User: How can a binder grip a surface where acidic side chains surround exposed hydrophobic ones? Covering the greasy parts risks cutting the charges off from water. My target is ABC-three component system middle component 6, from Gammaproteobacteria.

Target sequence: MITIDSDPVLNPVNIGAHILNFMSKEEDENITLEVLYHYISKELDVSYEVFTCALDWLYVIEAINMDDDGMISYASK

Starting minibinder, 94 residues: SDELEELADKLIKFAKKSDDKIVRRIALMVKAYVKLFEAVEKDDDGDDDDIKAVINSIKRMLNLMKTYIKINLDDDNKDILLKLADDILDILDN

Structure prediction before any mutation:
Amino acid sequence: MITIDSDPVLNPVNIGAHILNFMSKEEDENITLEVLYHYISKELDVSYEVFTCALDWLYVIEAINMDDDGMISYASK
Amino acid sequence: SDELEELADKLIKFAKKSDDKIVRRIALMVKAYVKLFEAVEKDDDGDDDDIKAVINSIKRMLNLMKTYIKINLDDDNKDILLKLADDILDILDN
Repeated sequence: MITIDSDPVLNPVNIGAHILNFMSKEEDENITLEVLYHYISKELDVSYEVFTCALDWLYVIEAINMDDDGMISYASK
Repeated sequence: SDELEELADKLIKFAKKSDDKIVRRIALMVKAYVKLFEAVEKDDDGDDDDIKAVINSIKRMLNLMKTYIKINLDDDNKDILLKLADDILDILDN
């Protein structure tokens, strides 16, 4: 079993949950992926490879949206 | 670069004409990752591994898009979308 508390950094699903939690608090604004990476990297030692895998997952489940300008936002349901 | 961004914009334009939610969403994701690539490339502190990771993410999305299009799309936009995806892939390989 992969423990979420002790090794969530390397699991894209766990990283995705952290991204979603952050974005749900900032739901009023569209932001760039660079800005998002900056904020996530303050809390977690995440590589760009894991970061983009997490984004892939969040986007597929429609938890986040992307616009024509390459900005990302929280998808309200 | 400007060329990548122009191609990503064209990809979105034709993806929107295609009345397929998956194609449209992948095109938007490609644009976002192209913008991330440009930001990482511009960062003087960025290393080659970071750049490669973002390039690989764009390539994965484009390969998924091409596979999906070949399987599922049968409209006038199929060939142009495949060409645009290949054009972007060609730039990322060089």

Expert: The binder lays its second and third helices across target L33, Y48, Y59 and M66, while basic side chains meet target D56, E62 and D68. Every structure and binding outcome discussed here is computed rather than measured. Each variant is compared with the reference, meaning the best design so far.

User: What does L28F+Y33H+A39R do?

Expert: The predicted effect is strongly negative, with no reliable binding arrangement. In the reference's second helix, L28 touches target D67 and D68, Y33 hydrogen-bonds to target D56 and the T52 backbone, and A39 meets target E34. Histidine may fall short of tyrosine's partners and the larger replacements may crowd the site, but their effects cannot be separated.

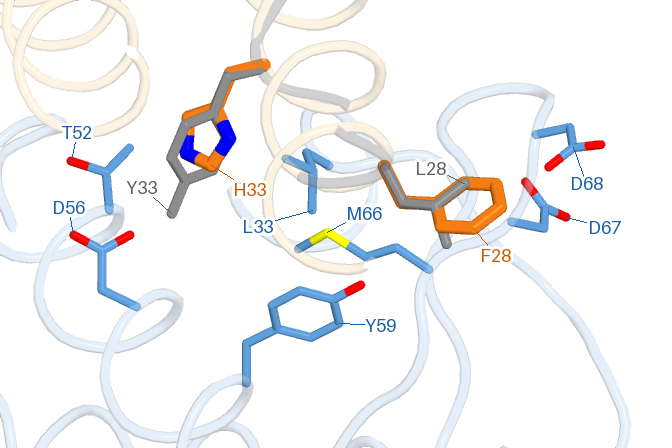
Y33H and L28F overlaid on the reference pose near target T52, D56 and D68, with old side chains gray, new ones orange and target residues blue. In every panel, a dashed line is a polar contact in that particular model; the description keeps to bonds found in a majority of the models.

User: And L36G?

Expert: It is disfavored by the calculation. Binder L36, in the second helix, nestles against target L33, E34 and Y48, whereas glycine only grazes the first two. Hydrogen bonds to target T52 also disappear. New contacts elsewhere apparently cannot replace the lost packing, and glycine may loosen the helix.

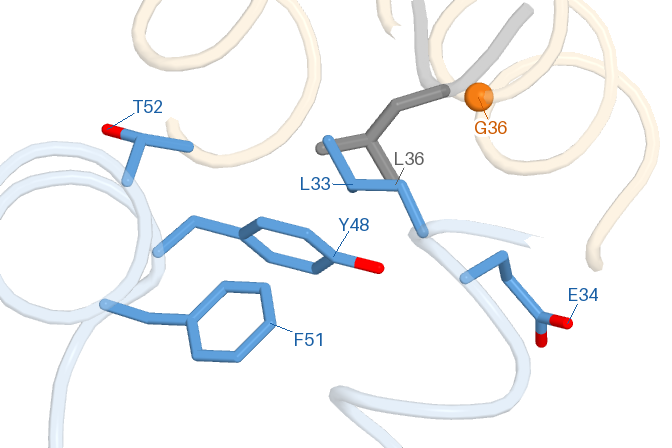
L36G beside target L33, E34 and Y48.

User: What about L73P?

Expert: This is predicted to stabilize the complex and becomes the reference. Neither residue at this loop position keeps contact with the target. Elsewhere, binder R60 replaces S57 in hydrogen-bonding to target T52, and binder M29 leaves target D56. Proline may restrict the loop helpfully, though the contacts offer no clear explanation.

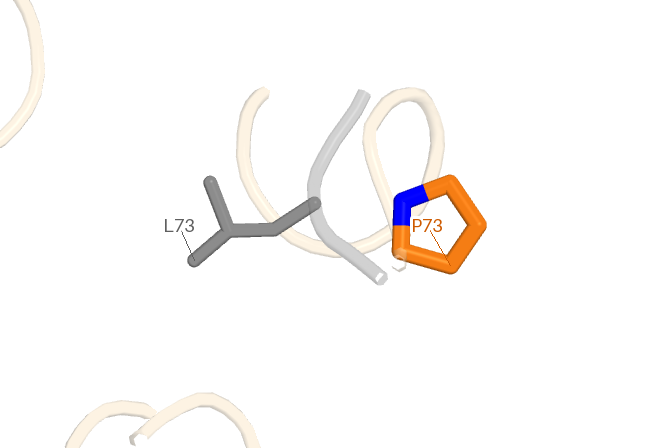
L73P, with no target residue near enough to draw.

User: How does L28R fare?

Expert: It is computed to be unfavorable. Binder L28 now rests against target M66 and D68. Arginine touches target M66 and D67 and forms a salt bridge with D68, but binder K31 loses its hydrogen bond to that residue's backbone. Despite other added contacts, the new charge pair may not repay the disturbance.

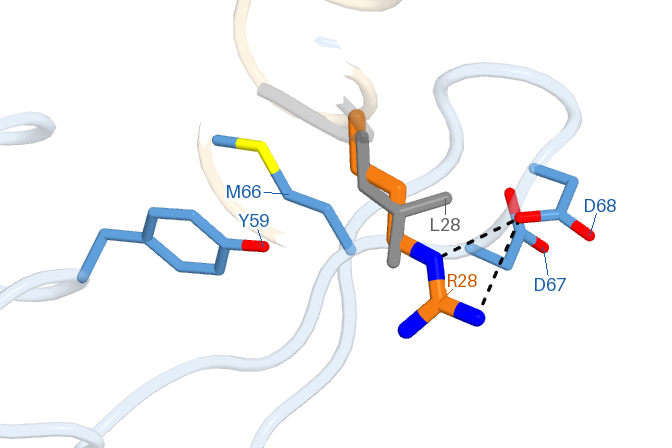
L28R near target M66, D67 and D68.

User: What happens with K21R+S57A+T67A?

Expert: The predicted effect is neutral, so the reference stays. Arginine preserves the second helix's salt bridge to target E62. In the third helix, A57 touches target T52 as serine does, and position 67 stays out of contact. The serine hydroxyl appears dispensable here.

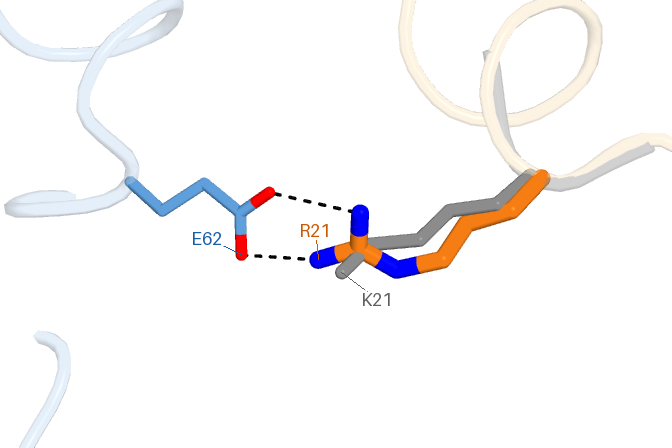
K21R beside target E62.

User: And R25F+K31R+L36I?

Expert: The calculation strongly disfavors it and finds no dependable pose. All three alter second-helix contacts: R25 hydrogen-bonds with target Y59, K31 with the target D68 backbone, and L36 sits against target L33, E34 and Y48. Phenylalanine's side chain cannot donate hydrogen bonds, and the other replacements change shape, so any could contribute.

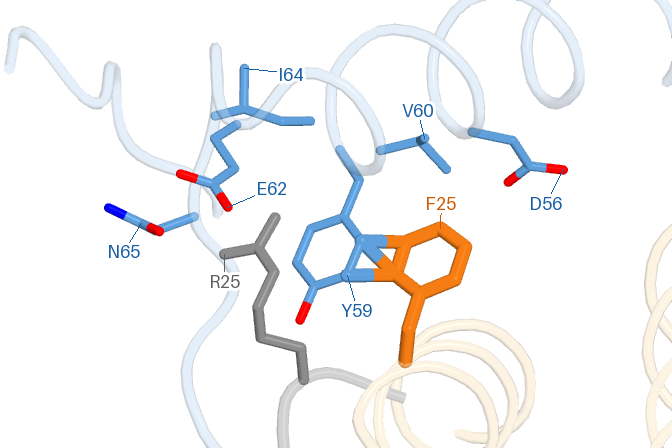
R25F near target Y59, V60 and E62.

User: What about R24H+M29L+T67A?

Expert: Predicted binding is essentially unchanged, and the mutations are not kept. In the second helix, H24 brushes target D68, where arginine has no lasting contact. Binder L29 retains methionine's contacts with target Y59 and M66 but loses L55, while binder S57 regains its hydrogen bond to target T52. Position 67 remains uninvolved. Leucine seems an adequate hydrophobic substitute.

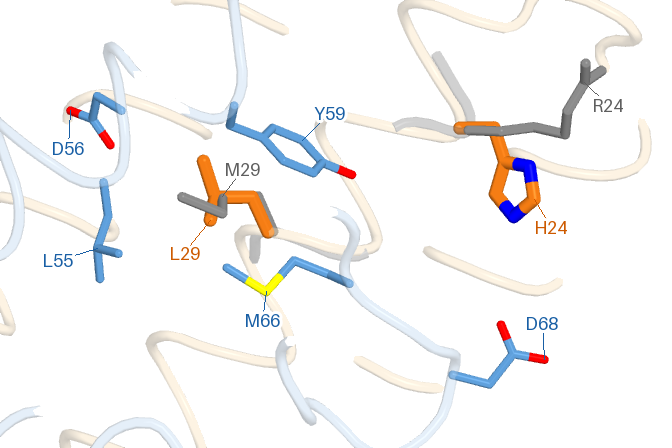
M29L and R24H near target L55, Y59, M66 and D68.

User: What does L28I do?

Expert: It is predicted to destabilize the complex greatly. Isoleucine keeps leucine's contact with target M66 but loses D68. Branching nearer the backbone may suit this helical position poorly, although that lost contact hardly explains so large an effect. Together with L28R, this suggests that leucine's particular shape matters.

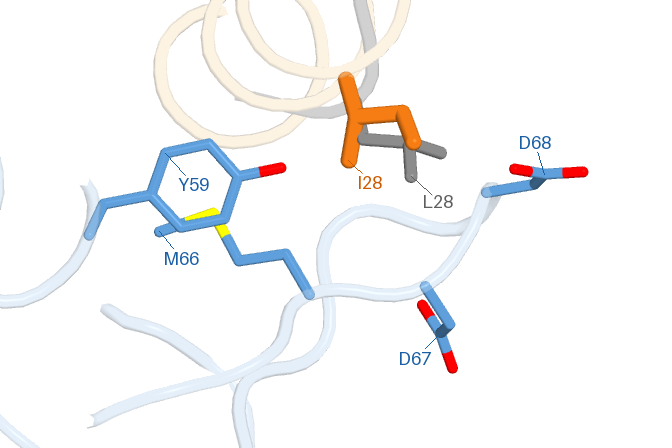
L28I beside target M66 and D68.

User: And M29L+M65L+K83E?

Expert: This is computed to be neutral, leaving the reference in place. Binder L29 again touches target Y59 and M66 without reaching L55, and the hydrogen bond to target T52 passes from binder R60 to S57. Positions 65 and 83, in the binder's third and fourth helices, have no persistent target contact before or after.

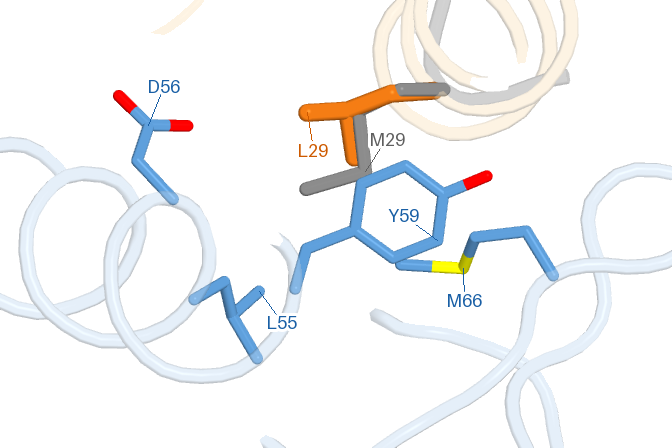
M29L among target L55, Y59 and M66.

User: How about R60K?

Expert: The predicted effect is negative. From the third helix, R60 forms salt bridges with target E49 and D56 and hydrogen-bonds to target T52. Lysine keeps only the D56 bridge, and contacts gained elsewhere do not compensate. Arginine's broad guanidinium group probably joins partners that lysine's single amine cannot span.

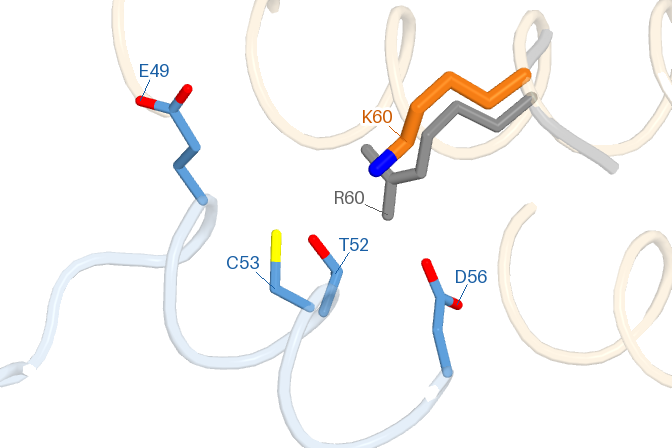
R60K near target E49, T52 and D56.

User: What comes of A39K+D50T+R60V?

Expert: It is computed to be highly unfavorable, without a credible docked structure. In the reference, binder A39 touches target E34, and binder D50 touches target Y48. Valine cannot reproduce R60's polar network, a plausible cost given R60K, but the other mutations may share responsibility.

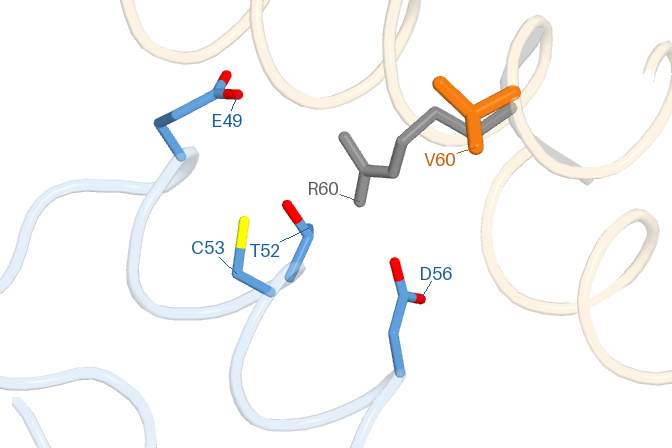
R60V overlaid on the reference pose near target E49, T52 and D56.

User: And K16N+K21Y+Y33S?

Expert: This is heavily disfavored by the calculation, and the binder's placement becomes uncertain. The mutations remove the charges pairing first-helix K16 with target D68 and binder K21 with target E62, along with the ring lying against target L33 and T52. Serine is probably also too short to reach target D56. No single loss is isolated.

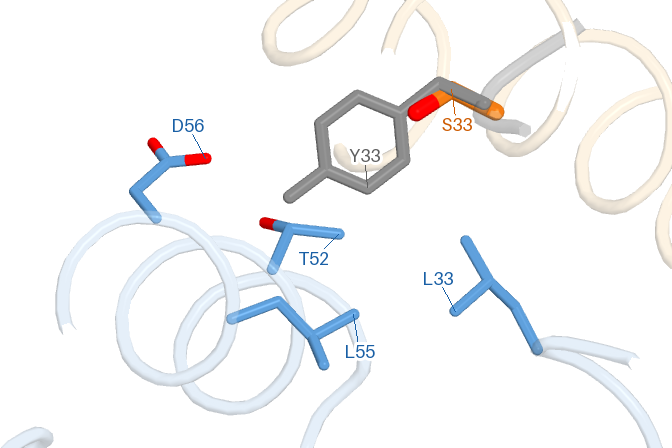
Y33S near target L33, T52 and D56.

User: What about K16Q+M29E+A32K?

Expert: It is predicted to destabilize the complex severely, leaving no trustworthy pose. Glutamine gives up the salt bridge to target D68. Binder M29 normally lies against target L55, Y59 and M66, and binder A32 fits against target L33, M66 and G70. Burying charges there is probably costly, though these mutations are only seen together.

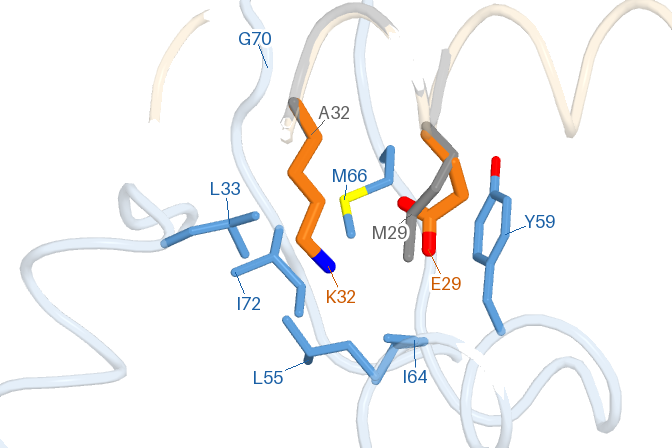
M29E and A32K overlaid on the reference pose near target L33, Y59, M66 and G70.

User: How does I12L+K21E+A39P fare?

Expert: The predicted effect is sharply negative, and no convincing complex emerges. In the reference, first-helix I12 touches target D68, K21 pairs with target E62, and A39 meets target E34. Glutamate could repel E62, proline could distort the second helix, and leucine could alter the fit. Their shares are unknown.

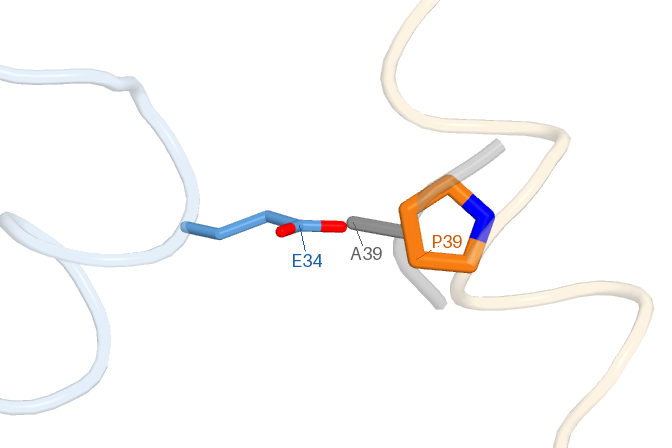
A39P beside target E34.

User: And K21R+R24H+I58V?

Expert: It is favored by the calculation, and all three mutations join L73P in the reference. Binder R21 keeps the salt bridge to target E62, H24 gains a glancing contact with target D68, and third-helix position 58 has no sustained target contact either way. These contacts do not explain the gain. K21R and R24H each appear in neutral variants, but I58V is never tested alone and cannot take the credit.

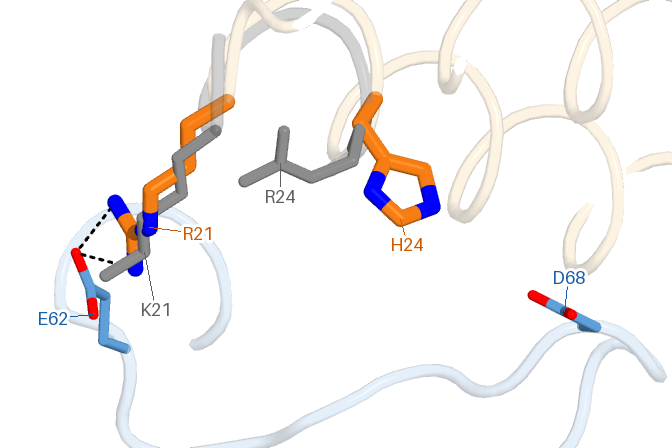
K21R and R24H near target E62 and D68.

User: What does K35Q do?

Expert: Its computed effect is neutral, so it is not adopted. Binder K35, in the second helix, only skims target D69 and G70, while glutamine hydrogen-bonds to the D69 backbone. That bond may simply replace one with water.

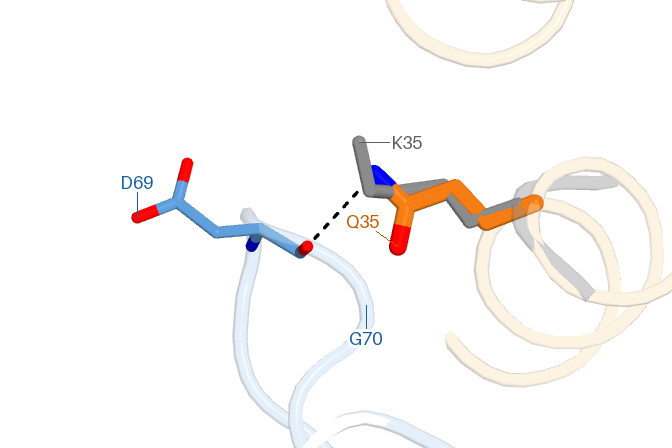
K35Q beside target D69 and G70.

User: Which design is best overall?

Expert: The one carrying K21R+R24H+I58V+L73P, which is computed to be far more favorable than the start and has a confidently predicted interface.

Final sequence: SDELEELADKLIKFAKKSDDRIVHRIALMVKAYVKLFEAVEKDDDGDDDDIKAVINSVKRMLNLMKTYIKINPDDDNKDILLKLADDILDILDN

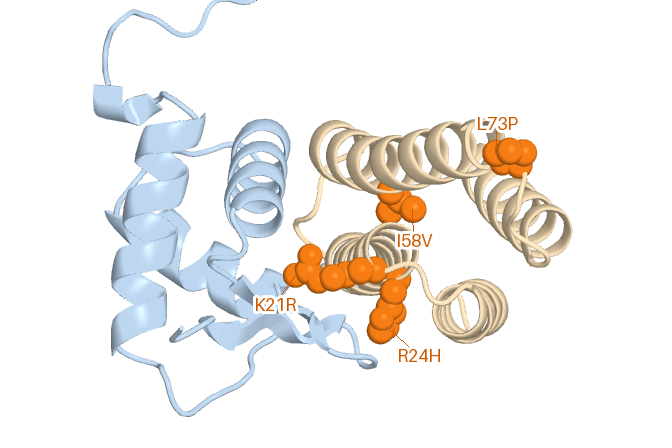
The whole final complex, with the target pale blue, the binder pale orange and side chains that differ from the start as orange spheres.

User: So what does this target want from a binder?

Expert: The predictions favor a closely fitting hydrophobic helix face bordered by basic residues. Single mutations give the clearest support for leucine at binder position 28 against target M66 and D68, leucine at 36 against target L33, E34 and Y48, and arginine at 60 reaching target T52 and D56.

Combined mutations suggest, less firmly, keeping binder Y33 for packing and hydrogen bonds, methionine or leucine at 29, and small residues at 32 and 39. They also support binder R25 and K31 for bonds to the target backbone, with positive charges at binder positions 16 and 21 facing target D68 and E62. Away from the interface, proline is favored at loop position 73.

The predictions argue against stripping side chains from the contact face, putting charges in its hydrophobic center, or assuming that similar residues, such as leucine and isoleucine or arginine and lysine, are interchangeable everywhere.